Interviewer: How does a small protein get a grip on a surface made of loops rich in proline, glycine and alanine, with charged side chains alongside? That is the problem at this site on the MobA-like NTP transferase domain-containing protein from Devosia.

The target sequence is: MTAPRRVVALVLAAGRATRFGSDKLRHPLNGRPLGEHIAVTLAELPLAARLAVCPAARRGLFAPYGFEVIDNPHPEQGMGVSLALGATRAIALDADALLVCLADMPFVTVAHLDALLAVRMPVVATTCDGTRSPPAVFARELLHELASLAGDQGARHLLKSAATVAAPADLVRDFDTPDDLG

The starting minibinder, 72 residues long, is: QYINRGFTEEQIRTYNLEDAKKALEIVKLLQKRAKARGAPEEDIEHYEKAKKTLKKVIKERKKEEKAKKKKQ

Backbone model:
Amino acid sequence: MTAPRRVVALVLAAGRATRFGSDKLRHPLNGRPLGEHIAVTLAELPLAARLAVCPAARRGLFAPYGFEVIDNPHPEQGMGVSLALGATRAIALDADALLVCLADMPFVTVAHLDALLAVRMPVVATTCDGTRSPPAVFARELLHELASLAGDQGARHLLKSAATVAAPADLVRDFDTPDDLG
Amino acid sequence: QYINRGFTEEQIRTYNLEDAKKALEIVKLLQKRAKARGAPEEDIEHYEKAKKTLKKVIKERKKEEKAKKKKQ
Repeated sequence: MTAPRRVVALVLAAGRATRFGSDKLRHPLNGRPLGEHIAVTLAELPLAARLAVCPAARRGLFAPYGFEVIDNPHPEQGMGVSLALGATRAIALDADALLVCLADMPFVTVAHLDALLAVRMPVVATTCDGTRSPPAVFARELLHELASLAGDQGARHLLKSAATVAAPADLVRDFDTPDDLG
Repeated sequence: QYINRGFTEEQIRTYNLEDAKKALEIVKLLQKRAKARGAPEEDIEHYEKAKKTLKKVIKERKKEEKAKKKKQ
């Protein structure tokens, strides 16, 4: 009998939020804090574990959704450090794959994440208008490389050769300014 | 297919009162939606176990806060 594939999800939520004058991930969007939308979506998936990498102040956005929170006190060092922390934990959890999502992309759907997971290639990325981005899936054999990242360039290099699943712009819309929230 | 591994007893026991109350409402919602879509009984039981643990932790955290106020 074959054991199920152990997918670990990782939300990257360490990025700076000062552009809003307060924490943008806590800003209401459709009656829920912006950063909690991906948390709800990931709570619906059958996953082996759910991780969030964020500053301690953001713990309350993710922990109540069944996430293990990993502190990153130095978000200024880039997204690669957050990704490396999550990959390190995923290795310890014996992950077969790491599903990486961004907390500021609230409209990612279960259907899109399922499509990414179904592709079964070493790296699978979302594509929109020719740009590769998270959500992305990294297979087990890439986790040690992810765990060694020190900056953003290594992650972008891995996405360069990724298989892709297309998404409409609305699905991958991120929120960078208060005007984005309306 | 995995049973949802979130909301383990170990994880729930790390919650403060605010987080545990929020988690209880979220687990209730997830269980209701799982029932409505006909999810496997294992998923329903997982959420039921999580609700029981959350209720215990909420009671414990309320007792701790009451004792803390009395000391202050």

Designer: Small residues leave backbone exposed for hydrogen bonding, proline rings offer nonpolar surface, and charged groups can form salt bridges, though water competes for every polar partner. All the structures and binding effects here are computed, and it would take experiments to confirm them.

Interviewer: Each mutant is compared with the parent sequence, meaning the best design so far. What does N4Y do in the binder's opening loop?

Designer: Computed binding is about the same. Binder Asn4 hydrogen-bonds to target Arg50, whereas tyrosine rests against target Ala48 and Ala49. Elsewhere, binder Thr14 gains a hydrogen bond to target Arg59. The gains and the loss seem to cancel, and the edit is not kept.

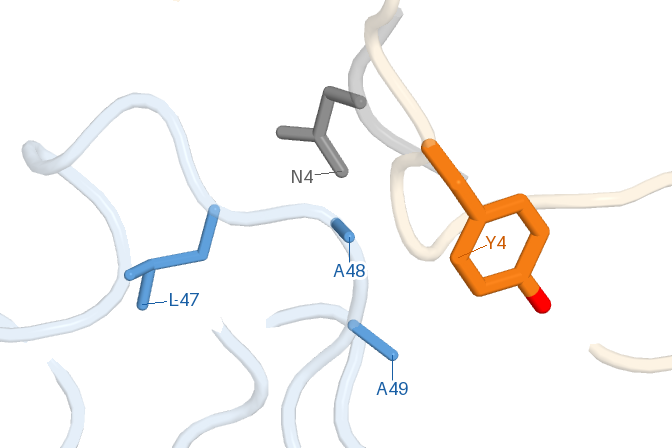
N4Y near target Leu47, Ala48 and Ala49, with the old binder laid onto the new pose, the old side chain gray, the new one orange and target residues blue. Dashes in these pictures mark polar contacts in a single prediction; the description keeps to bonds found in a majority of the models.

Interviewer: And N4Q, at the same position?

Designer: Predicted binding hardly moves. Glutamine lies against target Leu47 and Ala48, and its backbone hydrogen-bonds to the Leu47 backbone and to Arg50. Meanwhile binder Gln11 loses its bond to the backbone of target Phe67. Position 4 appears to have several comparable ways to meet the target. Asn4 stays.

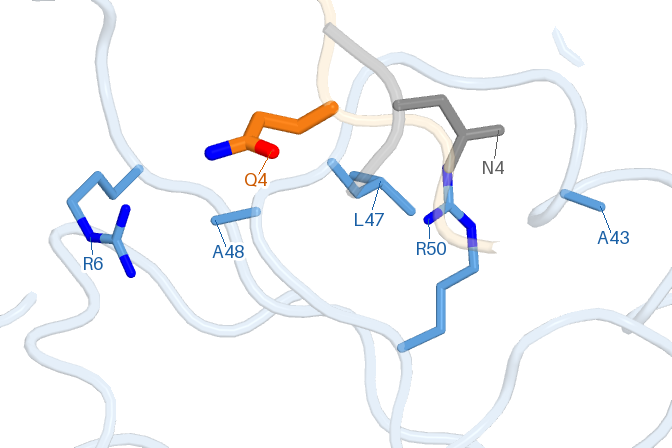
N4Q with target Arg6, Ala43, Leu47, Ala48 and Arg50.

Interviewer: What about R33G, in the binder's second helix?

Designer: Computed binding goes down. Binder Arg33 forms a salt bridge with target Glu44, and with glycine there the binder cannot be placed reliably. Glycine removes the charge and also tends to loosen helices, so either effect could be responsible. The arginine is retained.

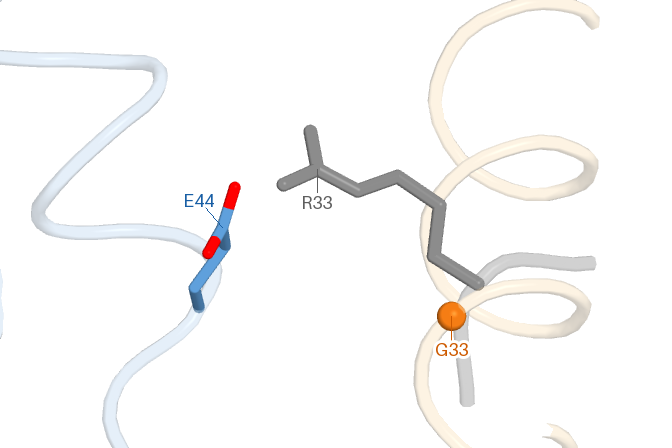
R33G beside target Glu44.

Interviewer: Back in the opening loop, how does F7Y fare?

Designer: Predicted binding is much stronger. Binder Phe7 lies against target Pro64, Tyr65 and Gly66. Tyrosine preserves that packing and adds hydrogen bonds to the backbone of Pro64 and Gly66. Its hydroxyl is the only chemical difference, so the likely explanation is that the ring holds it where exposed backbone can use it. Binder Gln1 also gains contact with target Pro4, while binder Gln11 gives up its backbone bonds to target Gly66 and Phe67. F7Y enters the parent sequence.

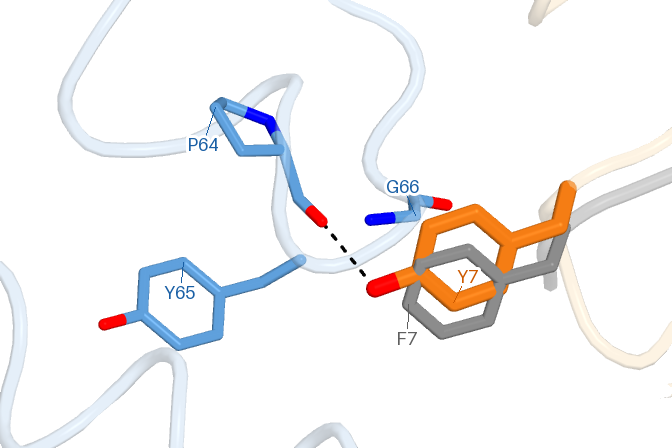
F7Y with target Pro64, Tyr65 and Gly66.

Interviewer: What happens with T14Q, in the first helix?

Designer: The modelled interface is about as good as before. In the current parent sequence, Thr14 hydrogen-bonds to target Arg59, and the longer glutamine only grazes that residue. This suggests the bond contributes little, perhaps because water serves the arginine equally well. Thr14 remains.

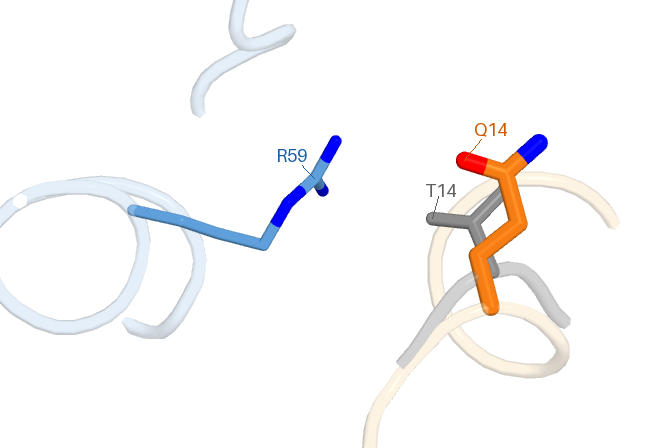
T14Q beside target Arg59.

Interviewer: And Q11G, in the same helix?

Designer: It leaves computed binding essentially level. Since F7Y, binder Gln11 only brushes target Gly66 and Glu68, and glycine makes no lasting contact at all. There is apparently little to lose by removing this side chain, but the edit is not adopted.

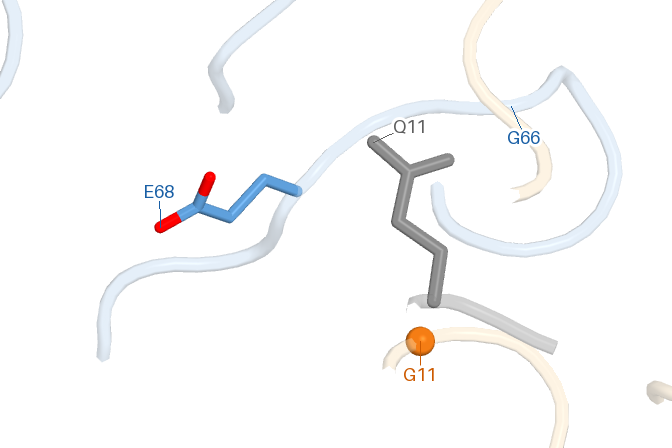
Q11G near target Gly66 and Glu68.

Interviewer: How about changing the opening loop with Y2F/N4I/Y7L?

Designer: That combination is predicted to diminish binding, and the binder adopts a different pose. Before, binder Tyr2 touches target Pro46, Asn4 skims the target from Leu47 to Arg50, and Tyr7 holds the target's Pro64 loop. Afterward, Phe2 meets target Ile91, Arg140 and His144, Ile4 meets target Glu141, and Leu7 meets target Pro122 and Glu141. Every edit removes a polar group, which may leave the loop less able to specify one location. No single edit can be blamed, and none is kept.

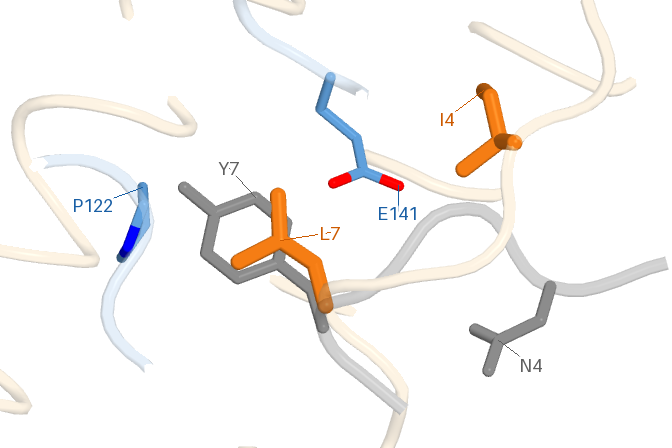
Y7L and N4I near target Pro122 and Glu141, with the old binder laid onto the new pose.

Interviewer: What does Y7M do by itself?

Designer: Computed binding goes down sharply. Methionine is nonpolar but flexible, with neither the flat ring that covers target Pro64 through Gly66 nor the hydroxyl that bonds to the backbone there. No dependable bound arrangement emerges, so tracing the loss to those features is an inference. Tyr7 stays.

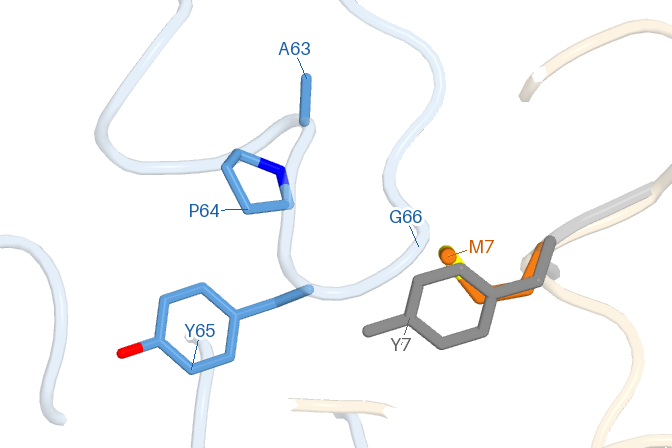
Y7M laid onto the earlier design's pose, with target Ala63, Pro64, Tyr65 and Gly66.

Interviewer: Take Q11F/Y15Q/L30R, spanning the first helix, the following loop and the second helix. What is the result?

Designer: The modelled interface deteriorates greatly, and the binder's position becomes uncertain. In the parent sequence, Gln11 only skims target Gly66 and Glu68, as Leu30 does target Glu44. Binder Tyr15, however, sits against target Ala63 and bonds to its backbone. Losing that is a plausible cause, but a bulky Phe11, or a new positive charge near binder Arg33, could also matter. The set is dropped.

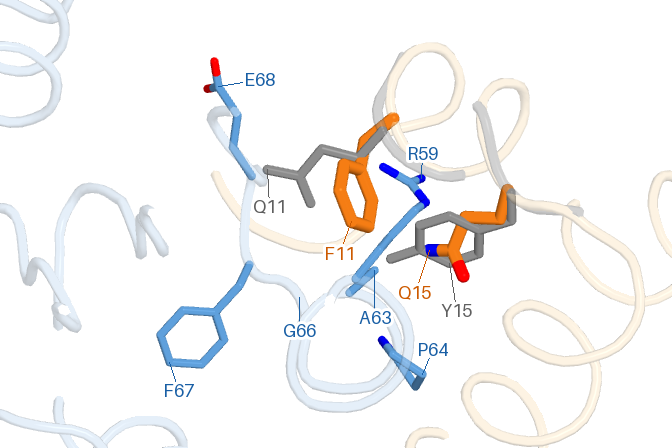
Q11F and Y15Q with target Arg59, Ala63, Pro64, Gly66, Phe67 and Glu68.

Interviewer: What about K22I, in the second helix?

Designer: Predicted binding is far weaker. Binder Lys22 pairs its charged tip with target Glu36 and also leans on target Pro64. Isoleucine offers hydrocarbon but cannot make the salt bridge, which may be the trouble, although the mutant has no trustworthy pose to inspect. Lys22 is retained.

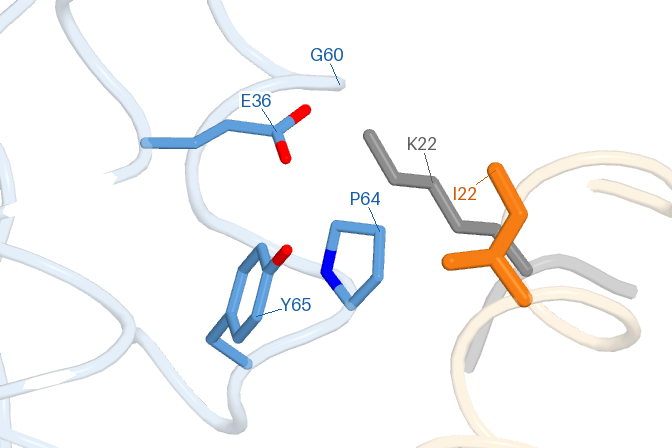
K22I with target Glu36, Gly60, Pro64 and Tyr65.

Interviewer: And R5Y, in the opening loop?

Designer: This edit is computed to be favorable. Binder Arg5 bonds through its backbone to target Arg50, which tyrosine scarcely touches, so the direct contacts do not explain the gain. The neighbors shift, though. The backbone of binder Asn4 now bonds to target Arg50 and the Leu47 backbone, binder Tyr2 meets target Arg6, and binder Gln1 leaves target Pro4. Removing a positive charge near the target's arginines may let the loop settle better. R5Y joins F7Y in the parent sequence.

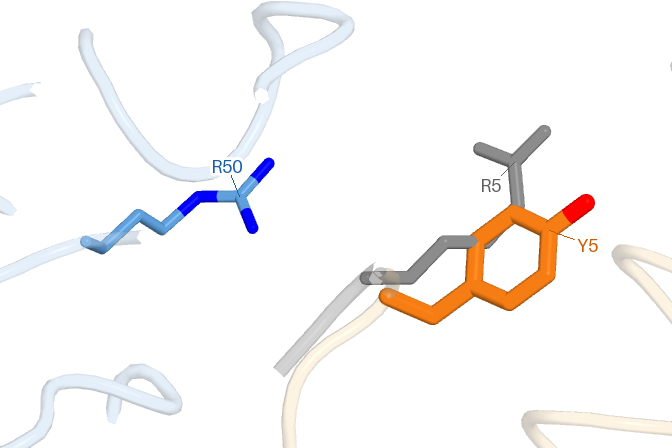
R5Y beside target Arg50.

Interviewer: How does A20L, in the second helix, turn out?

Designer: It is computed to be unfavorable. Neither alanine nor leucine makes sustained contact with the target. The mutant even gains hydrogen bonds, from the binder's Tyr5 backbone to target Arg50 and from binder Gln11 to the target's Phe67 backbone, so the contacts do not account for the result. Leucine might crowd the binder's own fold. Ala20 stays.

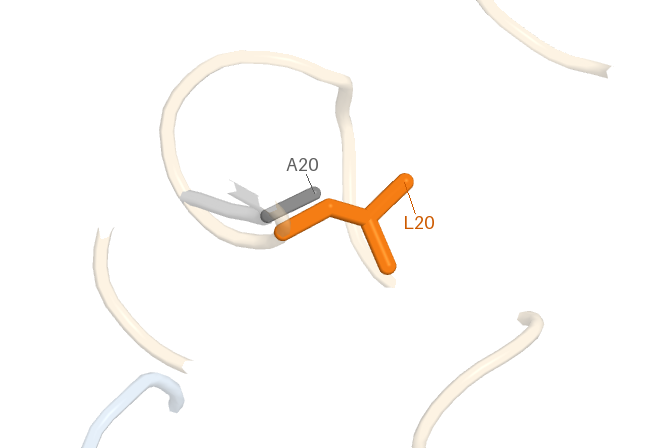
A20L, with no target residue close enough to be drawn.

Interviewer: What does K22T do?

Designer: Computed binding drops a long way. Threonine still touches target Pro64, but the salt bridge to target Glu36 is gone. The opening loop also loosens, with binder Ile3 leaving target Pro46 and binder Asn4 losing contacts with target Leu47 and Ala48, although binder Gln11 gains a bond to the target's Phe67 backbone. Both a nonpolar and a small polar replacement fare poorly, which points to lysine's charge and reach. The lysine is kept.

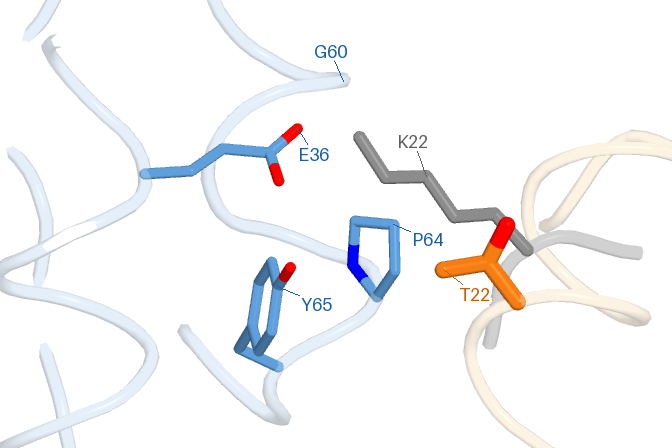
K22T with target Glu36, Gly60, Pro64 and Tyr65.

Interviewer: And L54I, in the third helix?

Designer: There is no appreciable change in predicted binding. Neither side chain engages the target consistently, and the binder presumably tolerates a nonpolar residue of equal size with different branching. The parent sequence keeps Leu54.

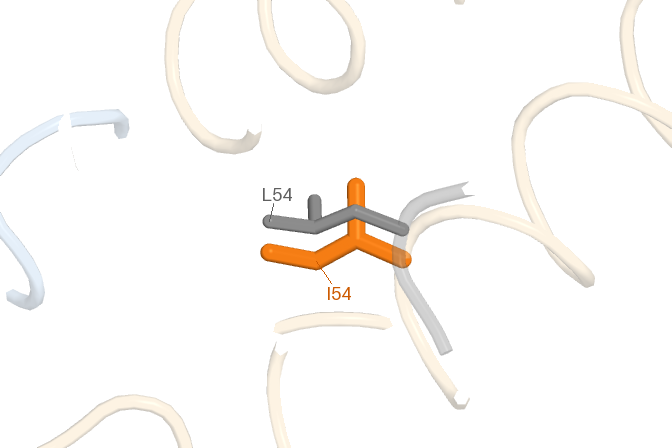
L54I, with no target residue near enough to show.

Interviewer: What comes of I3L/E10A/Q11L, in the opening loop and first helix?

Designer: The modelled interface improves. Binder Ile3 touches target Pro46, whereas Leu3 rests on target Pro4 and bonds backbone to backbone with target Leu47. Binder Leu11 settles against target Gly66, Phe67 and Glu68, which glutamine only brushes, so a nonpolar side chain may cover that stretch better. Position 10 has no regular target contact before or after. Binder Asp19 gains a salt bridge with target Arg59, while binder Tyr2 leaves target Arg6 and the Asn4 backbone loses its bond to target Arg50. The edits are carried forward together, and their separate contributions are unknown.

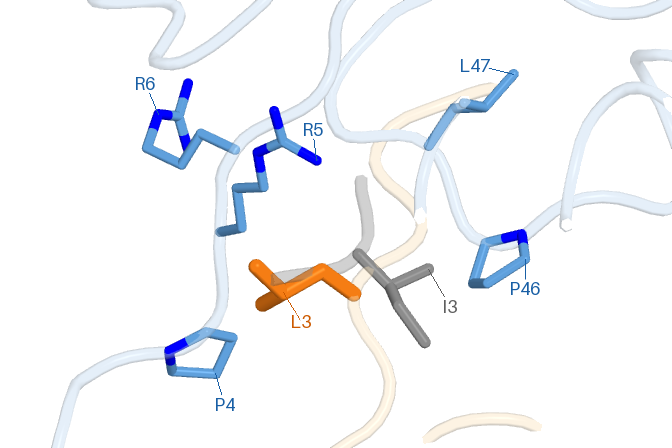
I3L with target Pro4, Arg5, Arg6, Pro46 and Leu47.

Interviewer: Which design comes out best overall?

Designer: The one carrying I3L/R5Y/F7Y/E10A/Q11L, whose predicted binding is much stronger than that of the starting design.

Its sequence is: QYLNYGYTEALIRTYNLEDAKKALEIVKLLQKRAKARGAPEEDIEHYEKAKKTLKKVIKERKKEEKAKKKKQ

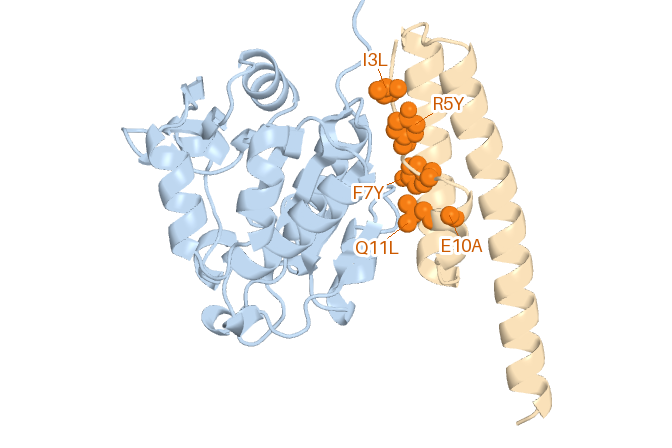
The whole final complex, with the target pale blue, the binder pale orange and the side chains that differ from the start as orange spheres.

Interviewer: So what does this target want from a binder?

Designer: The predictions favor covering the target loop from Ala63 to Phe67 while hydrogen-bonding to its backbone. The clearest case is binder position 7, where tyrosine supplies both a ring and a hydroxyl. Binder Tyr15 makes similar contacts, and Leu11, Ala23 and Ile26 add nonpolar packing, though no mutant isolates their contributions.

Around that patch, the predictions favor long, positive side chains at binder positions 22 and 33, with Lys22 facing target Glu36 and Arg33 facing target Glu44. Binder Asp19 pairs with target Arg59 but is never varied. In the opening loop, they favor tyrosine over arginine at position 5, and the best design meets target Leu47 backbone to backbone. Binder positions 4, 14 and 54 tolerate the single edits tried.

They argue against replacing binder Tyr7 with a nonaromatic residue, removing the charge at 22 or 33, or enlarging Ala20 to leucine. They also disfavor Q11F/Y15Q/L30R as a set, and stripping several hydrogen-bonding groups from the opening loop at once.